# A nanobody against a DUF306 domain-containing protein

A binder that lies across exposed β-strands must cover small side chains and backbone while accommodating the polar groups among them. This site on a DUF306 domain-containing protein from Bacteroidota posed that problem: its strands mixed alanine, glycine and valine with asparagine and glutamine, and adjoining loops added arginine and methionine.

Target sequence: MLNIGCRPSDKINKAVGITKATLENTRWALTELRAETITVENKPYLMFAKKSMVVNGFGGCNQLAGSYEVSGQKLKLNNIAVTRMFCQENMAVENSFLESLQVINSYRILGHELHLLQNDVLIARFQLAN

Starting nanobody: QVQLVESGGGLVQAGGSLRLSCAASGSVSRGFFMGWYRQAPGKQRELVAAISFLRIAYYADSVKGRFTLSRDNAKNTVYLQMNSLKPEDTAVYYCNVMDGSDYWGQGTQVTVSS

The predicted pose of the binder on its target:
Amino acid sequence: MLNIGCRPSDKINKAVGITKATLENTRWALTELRAETITVENKPYLMFAKKSMVVNGFGGCNQLAGSYEVSGQKLKLNNIAVTRMFCQENMAVENSFLESLQVINSYRILGHELHLLQNDVLIARFQLAN
Amino acid sequence: QVQLVESGGGLVQAGGSLRLSCAASGSVSRGFFMGWYRQAPGKQRELVAAISFLRIAYYADSVKGRFTLSRDNAKNTVYLQMNSLKPEDTAVYYCNVMDGSDYWGQGTQVTVSS
């Protein structure tokens, strides 16, 4: 017997009056990258602008921007540009994040989480943020 | 090929103002970041301000509140308004455009006398 009713995350969202998250025009804060939890205060994030098809974000030290293509669950980020600052604490997280963005090819949204995948393998998890 | 034309540098007294401009010509389609870096003698080139294609501006802490960066996407031009200039702002200022590739201007000297 299949339970096709509400998932736990759907019930929590409705209880607090939160609408379903969409990829576009939403701030996604990185919580996990290549199976490692992100614990830094200044978490990397992404925001996908719908009309311009531009992605903007933060890698932990530097600002990033580029274009994206989306079709169904397929997603590709292109031409990622990054400002050139050095930060002692966050460069390793930023470099890993930027390398990972180059290989993702799909996404899914589960409640308030964005998942970026490479060939169906989870690469990065994001939480909806303000 | 992309070319960057910088203007607006010069000599100014401390407390004064200058406005730098940089026009990108050639095959720039979006300029995902445009902005300014600076290099003082004996120092490394450092970010001053960068502005995204969506016109969201980012500033180094040393210039916040004094400098304002803006862009005109139709003209592929970026402007840096520099107010309350200090002698430590003295440097060569380089325009930068990132549009899949990384482009730099030749630099313009800003000198702030005490």
């Amino acid at each position: 017997m299949l339970n096709i009713g509400c998932r736990p995350s759907d019930k929590i969202n409705k209880a607090v009056g939160i609408t379903k998250a969409t990829l576009e025009n939403t701030r996604w804060a990185l919580t996990e990258l290549r199976a490692e939890t992100i614990t830094v205060e200044n978490k990397p994030y992404l925001m996908f602008a719908k009309k311009s098809m531009v992605v903007n974000g933060f890698g932990g030290c530097n600002q990033l921007a580029g274009s994206y293509e989306v079709s169904g669950q397929k997603l590709k980020l292109n031409n990622i540009a990054v400002t050139r600052m050095f930060c002692q604490e966050n460069m390793a997280v930023e470099n890993s994040f930027l390398e990972s963005l180059q290989v993702i090819n799909s996404y899914r949204i589960l409640g308030h989480e964005l998942h970026l995948l490479q060939n169906d393998v989870l690469i990065a998890r994001f939480q909806l943020a303000n | 090929q992309v070319q960057l034309v910088e203007s607006g540098g010069g000599l100014v007294q401390a407390g004064g103002s200058l406005r730098l401009s940089c026009a990108a010509s050639g095959s720039v389609s979006r300029g995902f970041f445009m902005g300014w870096y600076r290099q003082a003698p004996g120092k490394q080139r450092e970010l001053v301000a960068a502005i995204s294609f969506l016109r969201i501006a980012y500033y180094a802490d040393s210039v916040k509140g004094r400098f304002t960066l803006s862009r005109d996407n139709a003209k592929n031009t970026v402007y840096l308004q520099m107010n309350s200039l200090k002698p430590e702002d003295t440097a060569v200022y380089y325009c930068n455009v990132m549009d899949g590739s990384d482009y730099w201007g030749q630099g313009t000297q800003v000198t702030v006398s005490s």

Every structure and binding effect described here was computed, not measured. Residues are numbered sequentially along each chain, without an antibody numbering scheme. Each variant was compared with the baseline, the best design up to that point, beginning with the starting nanobody.

## Leu54Arg + Tyr58Phe

In the binder's CDR2, Leu54 grazed target Ala49, Ser52, Val54 and Asn56, while Tyr58 lay against target Gln63 and hydrogen-bonded to it. The variant ranked far lower and could not be placed reliably. The added charge, the lost hydroxyl or both may have been responsible.

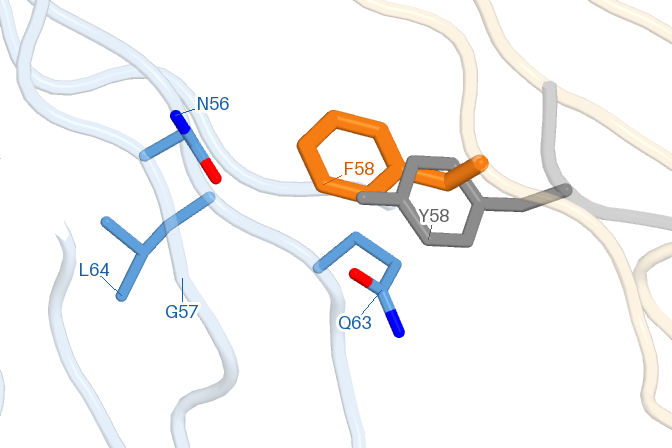
Tyr58Phe near target Asn56 and Gln63, with the old side chain gray, the new one orange and target residues blue. Dashes in these pictures mark polar contacts in a single prediction; only those that persist from model to model count as bonds in the text.

## Gly31Ile + Tyr58Asn

Gly31 in CDR1 had no lasting target contact, whereas Tyr58 engaged target Gln63. The variant was a better predicted binder and became the baseline. Ile31 found no partner, and Asn58 touched Gln63 without the hydrogen bond. Binder Arg30 gained contact with target Val54, while binder Met98 left target Arg84. These contacts did not readily explain the gain.

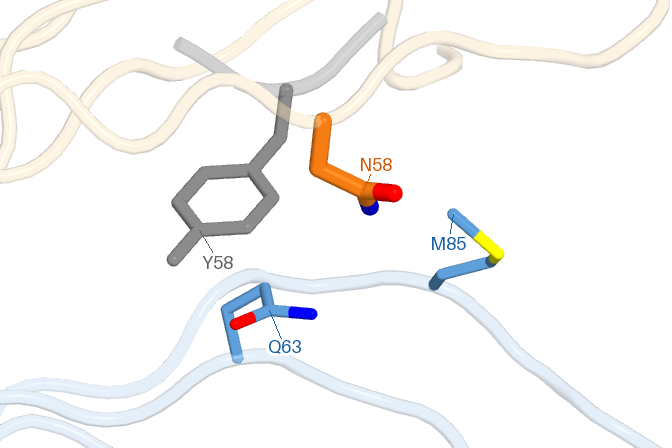
Tyr58Asn with target Gln63 and Met85.

## Val28Ile + Asn58Gln

Val28 in CDR1 made no consistent contact, and Asn58 rested against target Gln63. The calculation strongly favored this pair, which was carried forward. Ile28 remained unengaged, but Gln58 hydrogen-bonded to target Thr83 and to the backbone of target Cys61 and Gln63, while lying against Gln63 and Met85. The extra methylene probably brought the amide within reach of these partners, although neither mutation was tested alone.

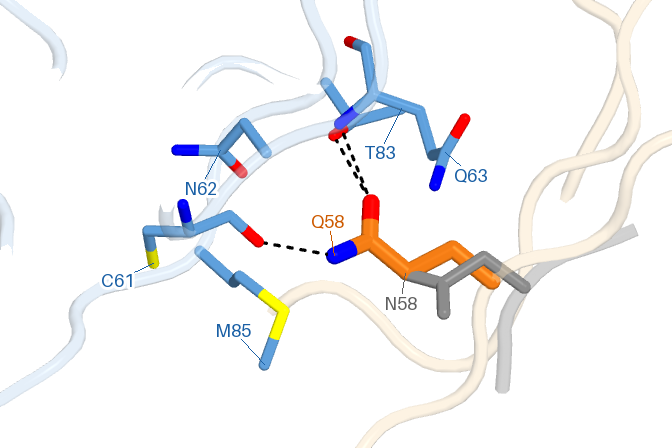
Asn58Gln among target Cys61, Gln63, Thr83 and Met85.

## Phe32Glu + Tyr59Arg

Phe32 in CDR1 covered the target strand at Ala65, Gly66 and Ser67, and Tyr59 in CDR2 brushed target Met85. The mutations were predicted to weaken binding greatly. The nanobody shifted, Glu32 only skimmed target Ala65 and Ala81, and Arg59 had no steady partner. Binder Ser52 and Leu54 also lost target Asn56. A carboxylate was probably a poor cover for this uncharged patch.

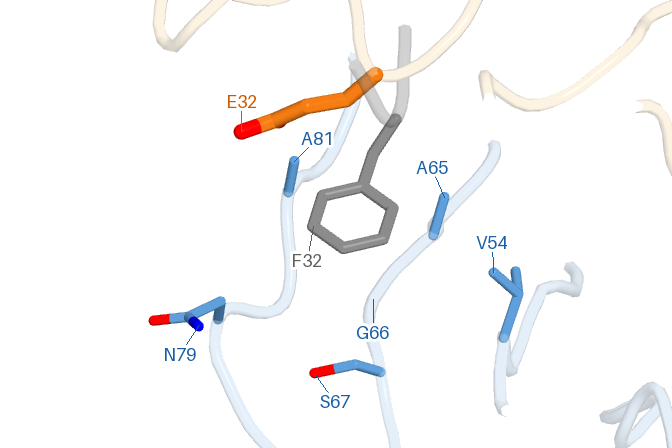
Phe32Glu beside target Ala65, Gly66, Ser67 and Ala81.

## Arg30His + Phe32Arg

Arg30 in CDR1 hydrogen-bonded to the backbone of target Ser52 and touched target Val54, while Phe32 lay over target Ala65 to Ser67. This variant ranked lower. His30 lost both contacts, although Arg32 met target Ala65, Gly66 and Ala81 and bonded to Ser67 and the Asn79 backbone. The new bonds apparently did not repay the loss of Arg30 or the cost of partly burying a charge.

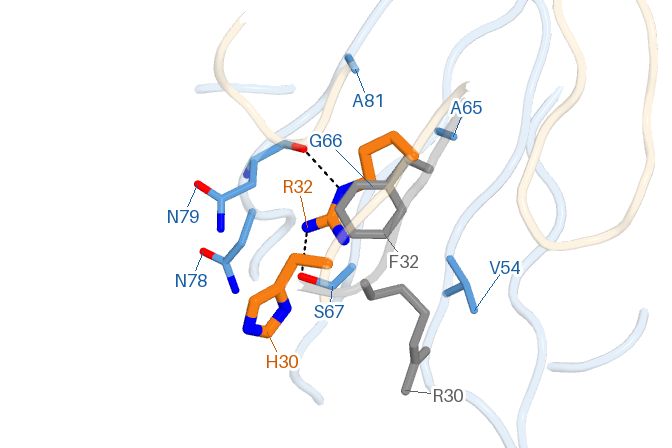
Arg30His + Phe32Arg with target Val54, Ala65, Ser67 and Asn79.

## Phe32Asp + Ser52Lys

Phe32 covered the same target strand, and binder Ser52 in CDR2 hydrogen-bonded to target Asn56. The result was a much poorer predicted binder, with no dependable bound arrangement. Both mutations brought charges toward neutral partners, which would offer little compensation for displaced water.

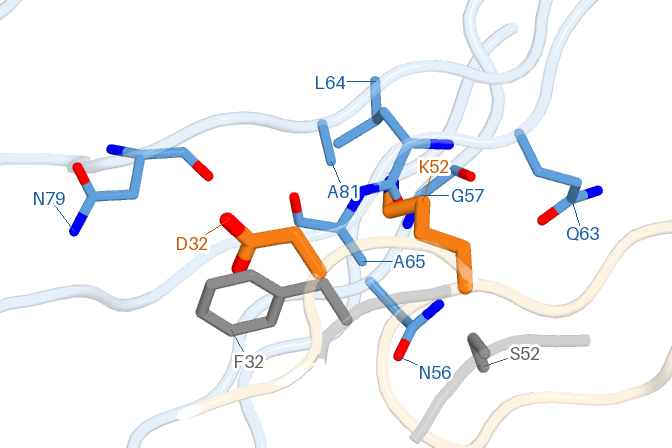
Phe32Asp + Ser52Lys laid onto the earlier design's pose, near target Asn56, Gln63 and Ala65.

## Phe32Leu + Phe33Leu

Phe32 lay over target Ala65 to Ser67, and its neighbor Phe33 touched target Gln63, Leu64, Ala65, Ala81 and Thr83. The pair was predicted to stabilize the complex and entered the baseline. Leu32 contacted target Val54, Ala65, Gly66 and Asn79, while Leu33 settled among target Gln63, Ala65, Ala81 and Val82. Binder Phe53 reached target Ser52, and the backbone of binder Ile56 bonded to target Gln63. Smaller side chains that remained nonpolar may have let CDR2 seat more closely.

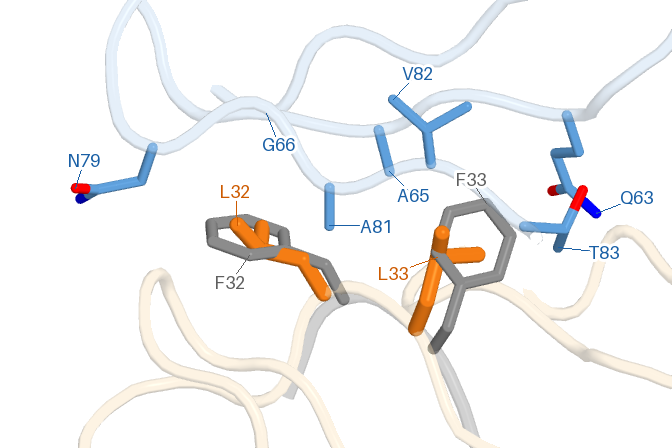
Phe32Leu + Phe33Leu against target Gln63, Ala65, Asn79 and Val82.

## Ser52Thr + Ile56Ser

Binder Ser52 bonded to target Asn56, which Ile56 also touched while its backbone held target Gln63. The ranking was essentially unchanged, and the baseline stood. Both new residues hydrogen-bonded to Asn56. Thr52 also pressed against target Gln63 and Ala65, which binder Leu33 gave up, so gains and losses may have cancelled.

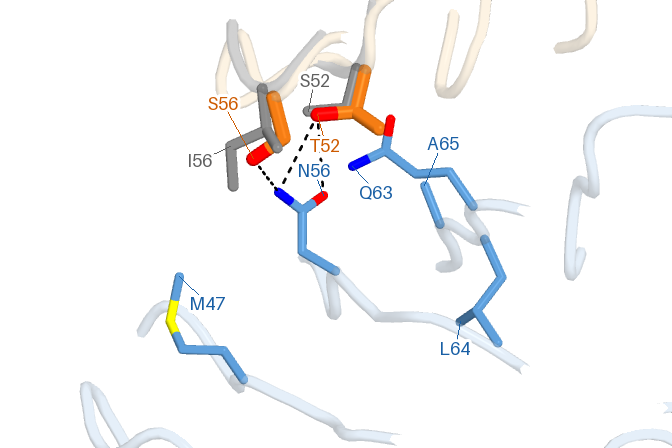
Ser52Thr + Ile56Ser with target Asn56, Gln63 and Ala65.

## Phe53Tyr + Ile56Ser

In CDR2, Phe53 rested on target Ser52 and Ile56 on target Asn56. Predicted binding stayed about the same, and neither mutation was kept. Tyr53 preserved the ring's contact, while Ser56 lost Asn56 but retained the backbone bond to target Gln63. The isoleucine side chain thus seemed dispensable.

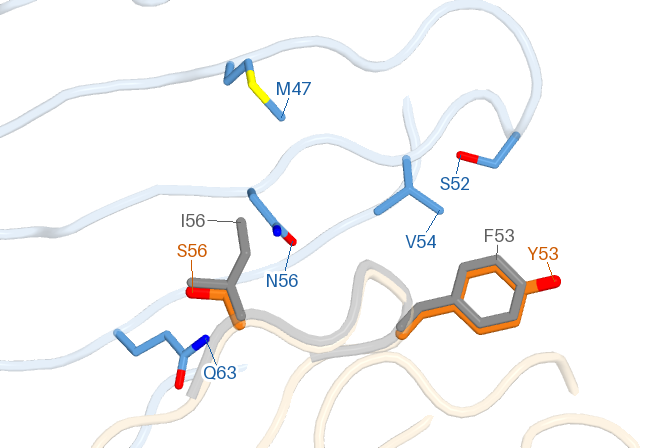
Phe53Tyr + Ile56Ser near target Ser52, Asn56 and Gln63.

## Leu33Trp + Ile56Tyr

Leu33 sat among target Gln63, Ala65, Ala81 and Val82, and Ile56 engaged target Asn56 and Gln63. The calculation strongly disfavored the variant. Trp33 reached target Leu64 and Thr83 and bonded to the Ala81 backbone. Tyr56 gained target Met47 but lost the backbone bond to Gln63, and binder Phe53 and Leu54 also shed contacts. The added bulk probably displaced CDR2.

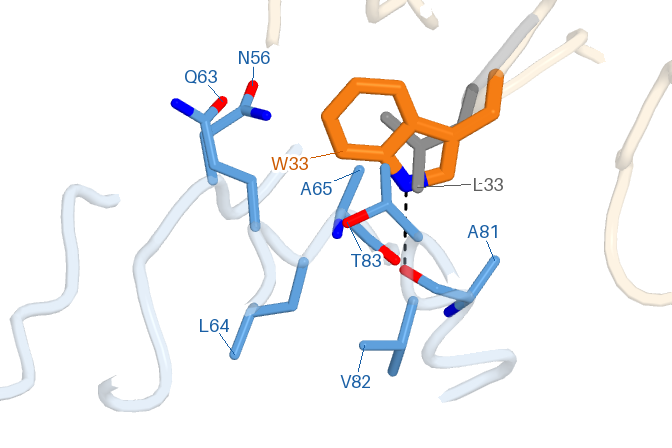
Leu33Trp among target Gln63, Leu64, Ala81 and Thr83.

## Leu33Phe + Gln58Tyr

These mutations restored starting residues where Leu33 spanned the target from Ala65 to Val82 and Gln58 bonded to target Cys61, Gln63 and Thr83. The variant ranked far lower. Phe33 exchanged Val82 for target Leu64, Tyr58 merely leaned on Gln63, and binder Ile56 lost its contacts. The missing hydrogen bonds offered a likely explanation, though the two reversions could not be separated.

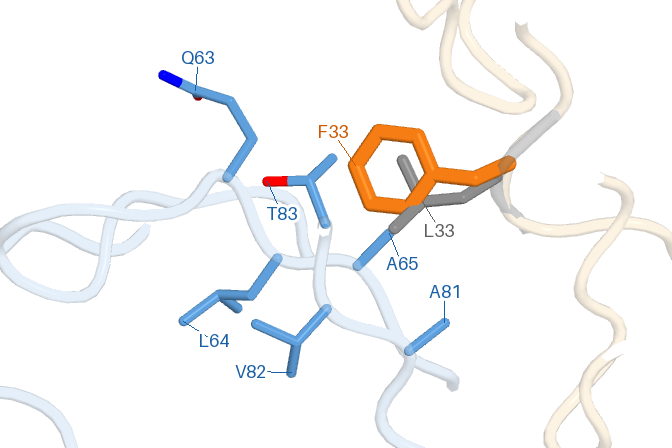
Leu33Phe with target Gln63, Leu64, Ala65 and Val82.

## Leu33Asn + Ala57Thr

Leu33 covered target Gln63, Ala65, Ala81 and Val82, while Ala57 in CDR2 scarcely reached Gln63. The pair was predicted to destabilize the complex severely, and no trustworthy pose emerged. Asparagine is close to leucine in size, so its polarity may have been ill suited to this largely nonpolar spot.

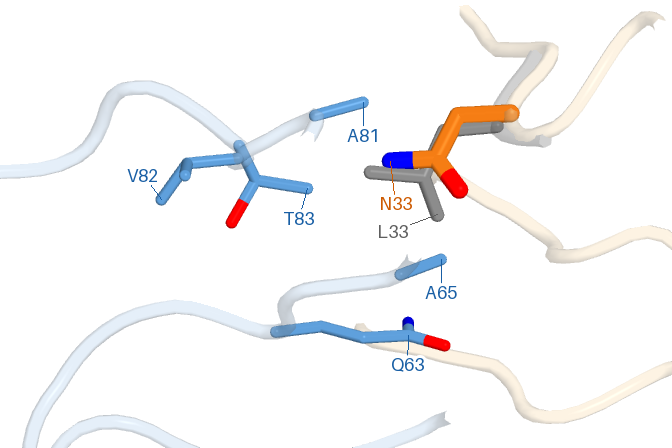
Leu33Asn laid onto the earlier design's pose, beside target Ala65, Ala81 and Val82.

## Leu33Val + Asn96Leu

Leu33 occupied that same patch, and Asn96 in CDR3 grazed target Arg84. This was a much poorer predicted binder. Val33 made only glancing contact with target Gln63, Ala65 and Thr83, Leu96 had no steady partner, and binder Tyr37 no longer lay against Arg84. Valine was plausibly too short, although Leu96 may also have disturbed its neighbors.

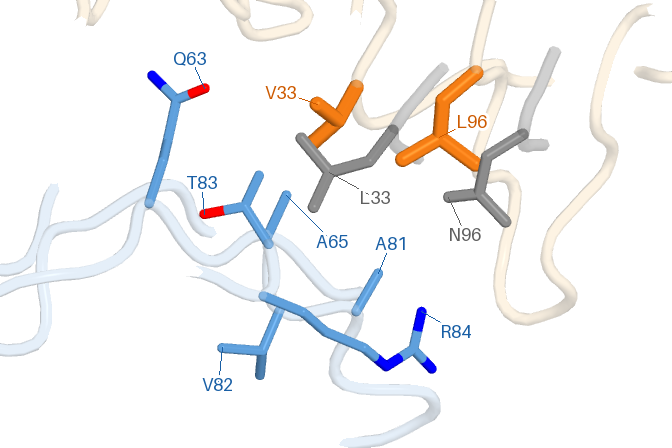
Leu33Val + Asn96Leu with target Gln63, Ala65, Thr83 and Arg84.

## Leu32Phe + Asn96Gln

Leu32 touched target Val54, Ala65, Gly66 and Asn79, and Asn96 lay at the fringe of target Arg84. The calculation showed no clear preference, so the baseline remained. Phe32 kept those contacts and added target Ser67, while Gln96 stayed marginal. Binder position 32 appeared to accept either hydrophobic residue.

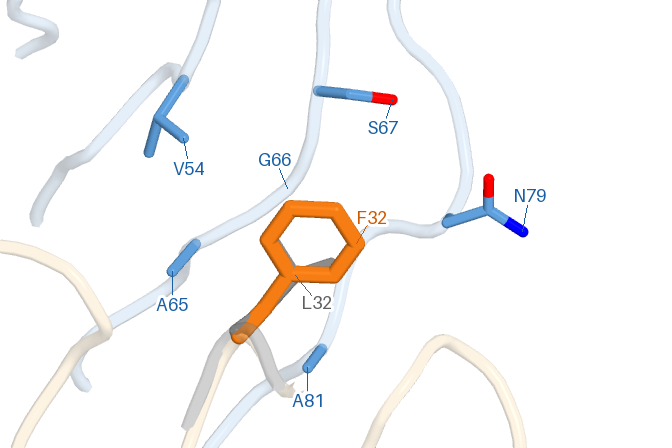
Leu32Phe over target Val54, Ala65, Gly66 and Ser67.

## Leu32Ile + Leu54Asn

Leu32 stretched from target Val54 to Asn79, and binder Leu54 covered target Ala49, Val54 and Asn56. The mutations were predicted to weaken binding. Ile32 kept only target Ala65 and Gly66, Asn54 kept only Val54, and binder Leu33 lost target Gln63 and Ala65. Branching nearer the backbone at one position and polarity at the other probably reduced the nonpolar fit.

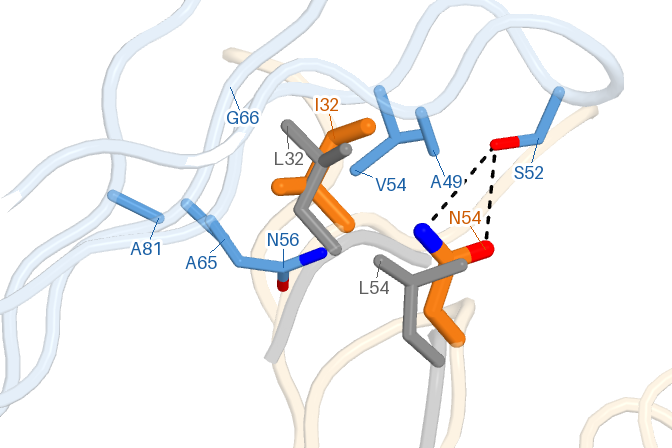
Leu32Ile + Leu54Asn near target Ala49, Val54, Asn56 and Ala65.

## Leu33Ala + Phe53Met

Leu33 contacted the target around Ala65 and Ala81, and Phe53 touched target Ser52. The variant ranked far lower, and its placement was too uncertain to assign contacts. Alanine likely left a gap, though loss of the aromatic ring could have contributed.

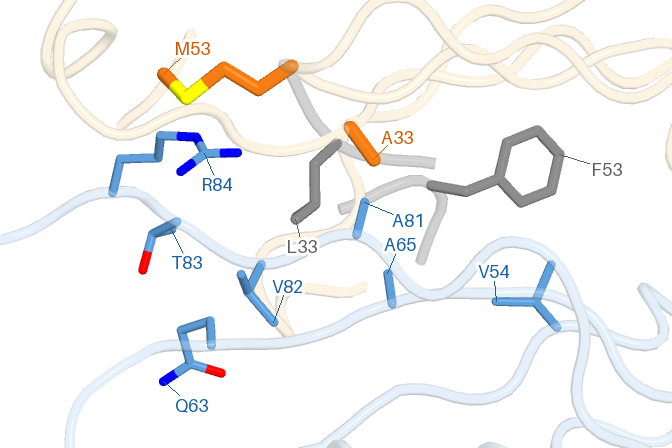
Leu33Ala + Phe53Met with target Val54, Ala65, Ala81 and Val82.

## Ile56Pro + Asn96Ala

Ile56 touched target Asn56 and bonded through its backbone to target Gln63, while Asn96 brushed target Arg84. The pair was heavily disfavored by the calculation and gave no reliable complex. Proline lacks an amide hydrogen and restricts the backbone, so it may have distorted CDR2; the part played by Ala96 was unresolved.

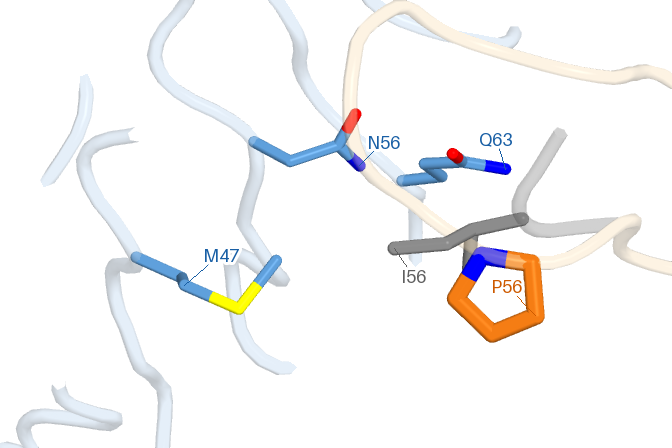
Ile56Pro laid onto the earlier design's pose, near target Met47, Asn56 and Gln63.

## Ser52Ile + Asp102Glu

Binder Ser52 hydrogen-bonded to target Asn56, and Asp102 in CDR3 formed a salt bridge with target Arg84. The mutations were predicted to destabilize the complex greatly. The nanobody moved and lost both interactions: Ile52 only skimmed target Ala65, and Glu102 bonded instead along target Lys50 to Ser52. Crowding by isoleucine or the longer acid's altered reach may have prompted the shift.

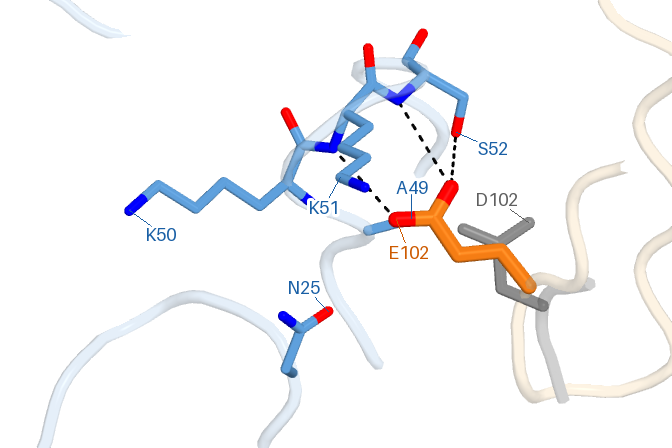
Asp102Glu with the old binder laid onto the new pose, beside target Ala49, Lys50, Lys51 and Ser52.

## The resulting design and what the site favored

The best design came from the Phe32Leu + Phe33Leu variant. It carried Val28Ile + Gly31Ile + Phe32Leu + Phe33Leu + Tyr58Gln, ranked far higher than the starting nanobody and had a confidently modelled interface.

Final sequence: QVQLVESGGGLVQAGGSLRLSCAASGSISRILLMGWYRQAPGKQRELVAAISFLRIAQYADSVKGRFTLSRDNAKNTVYLQMNSLKPEDTAVYYCNVMDGSDYWGQGTQVTVSS

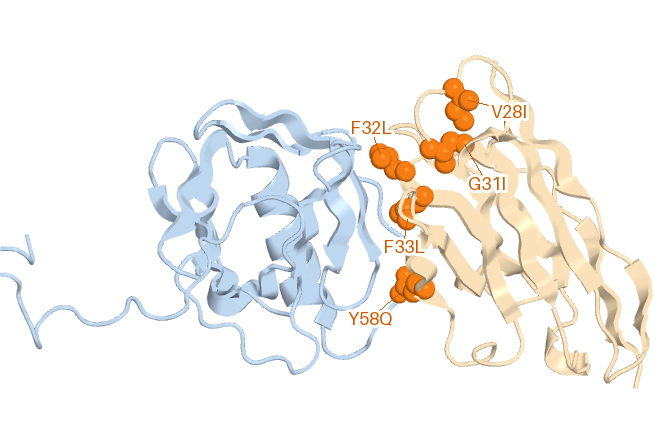
The whole final complex, with the target pale blue, the binder pale orange and side chains that differ from the start as orange spheres.

Because mutations came in pairs, preferences at single positions remained inferences. The predictions favored nonpolar cover around target Ala65, with leucine or phenylalanine at binder position 32 and leucine at 33. At 58 they favored glutamine, whose amide could reach the target backbone and Thr83. Elsewhere in CDR2 they were compatible with a small hydroxyl residue at 52, an aromatic ring at 53, leucine at 54, and isoleucine or serine at 56.

Around this center, binder Arg30 held the backbone of target Ser52, binder Tyr37 and Asp102 engaged target Arg84, and binder Leu47 covered target Met85. The calculation disfavored variants with a charge at binder position 32, a larger, smaller or polar replacement for Leu33, a bulky residue at 52, a polar or charged one at 54, or proline at 56.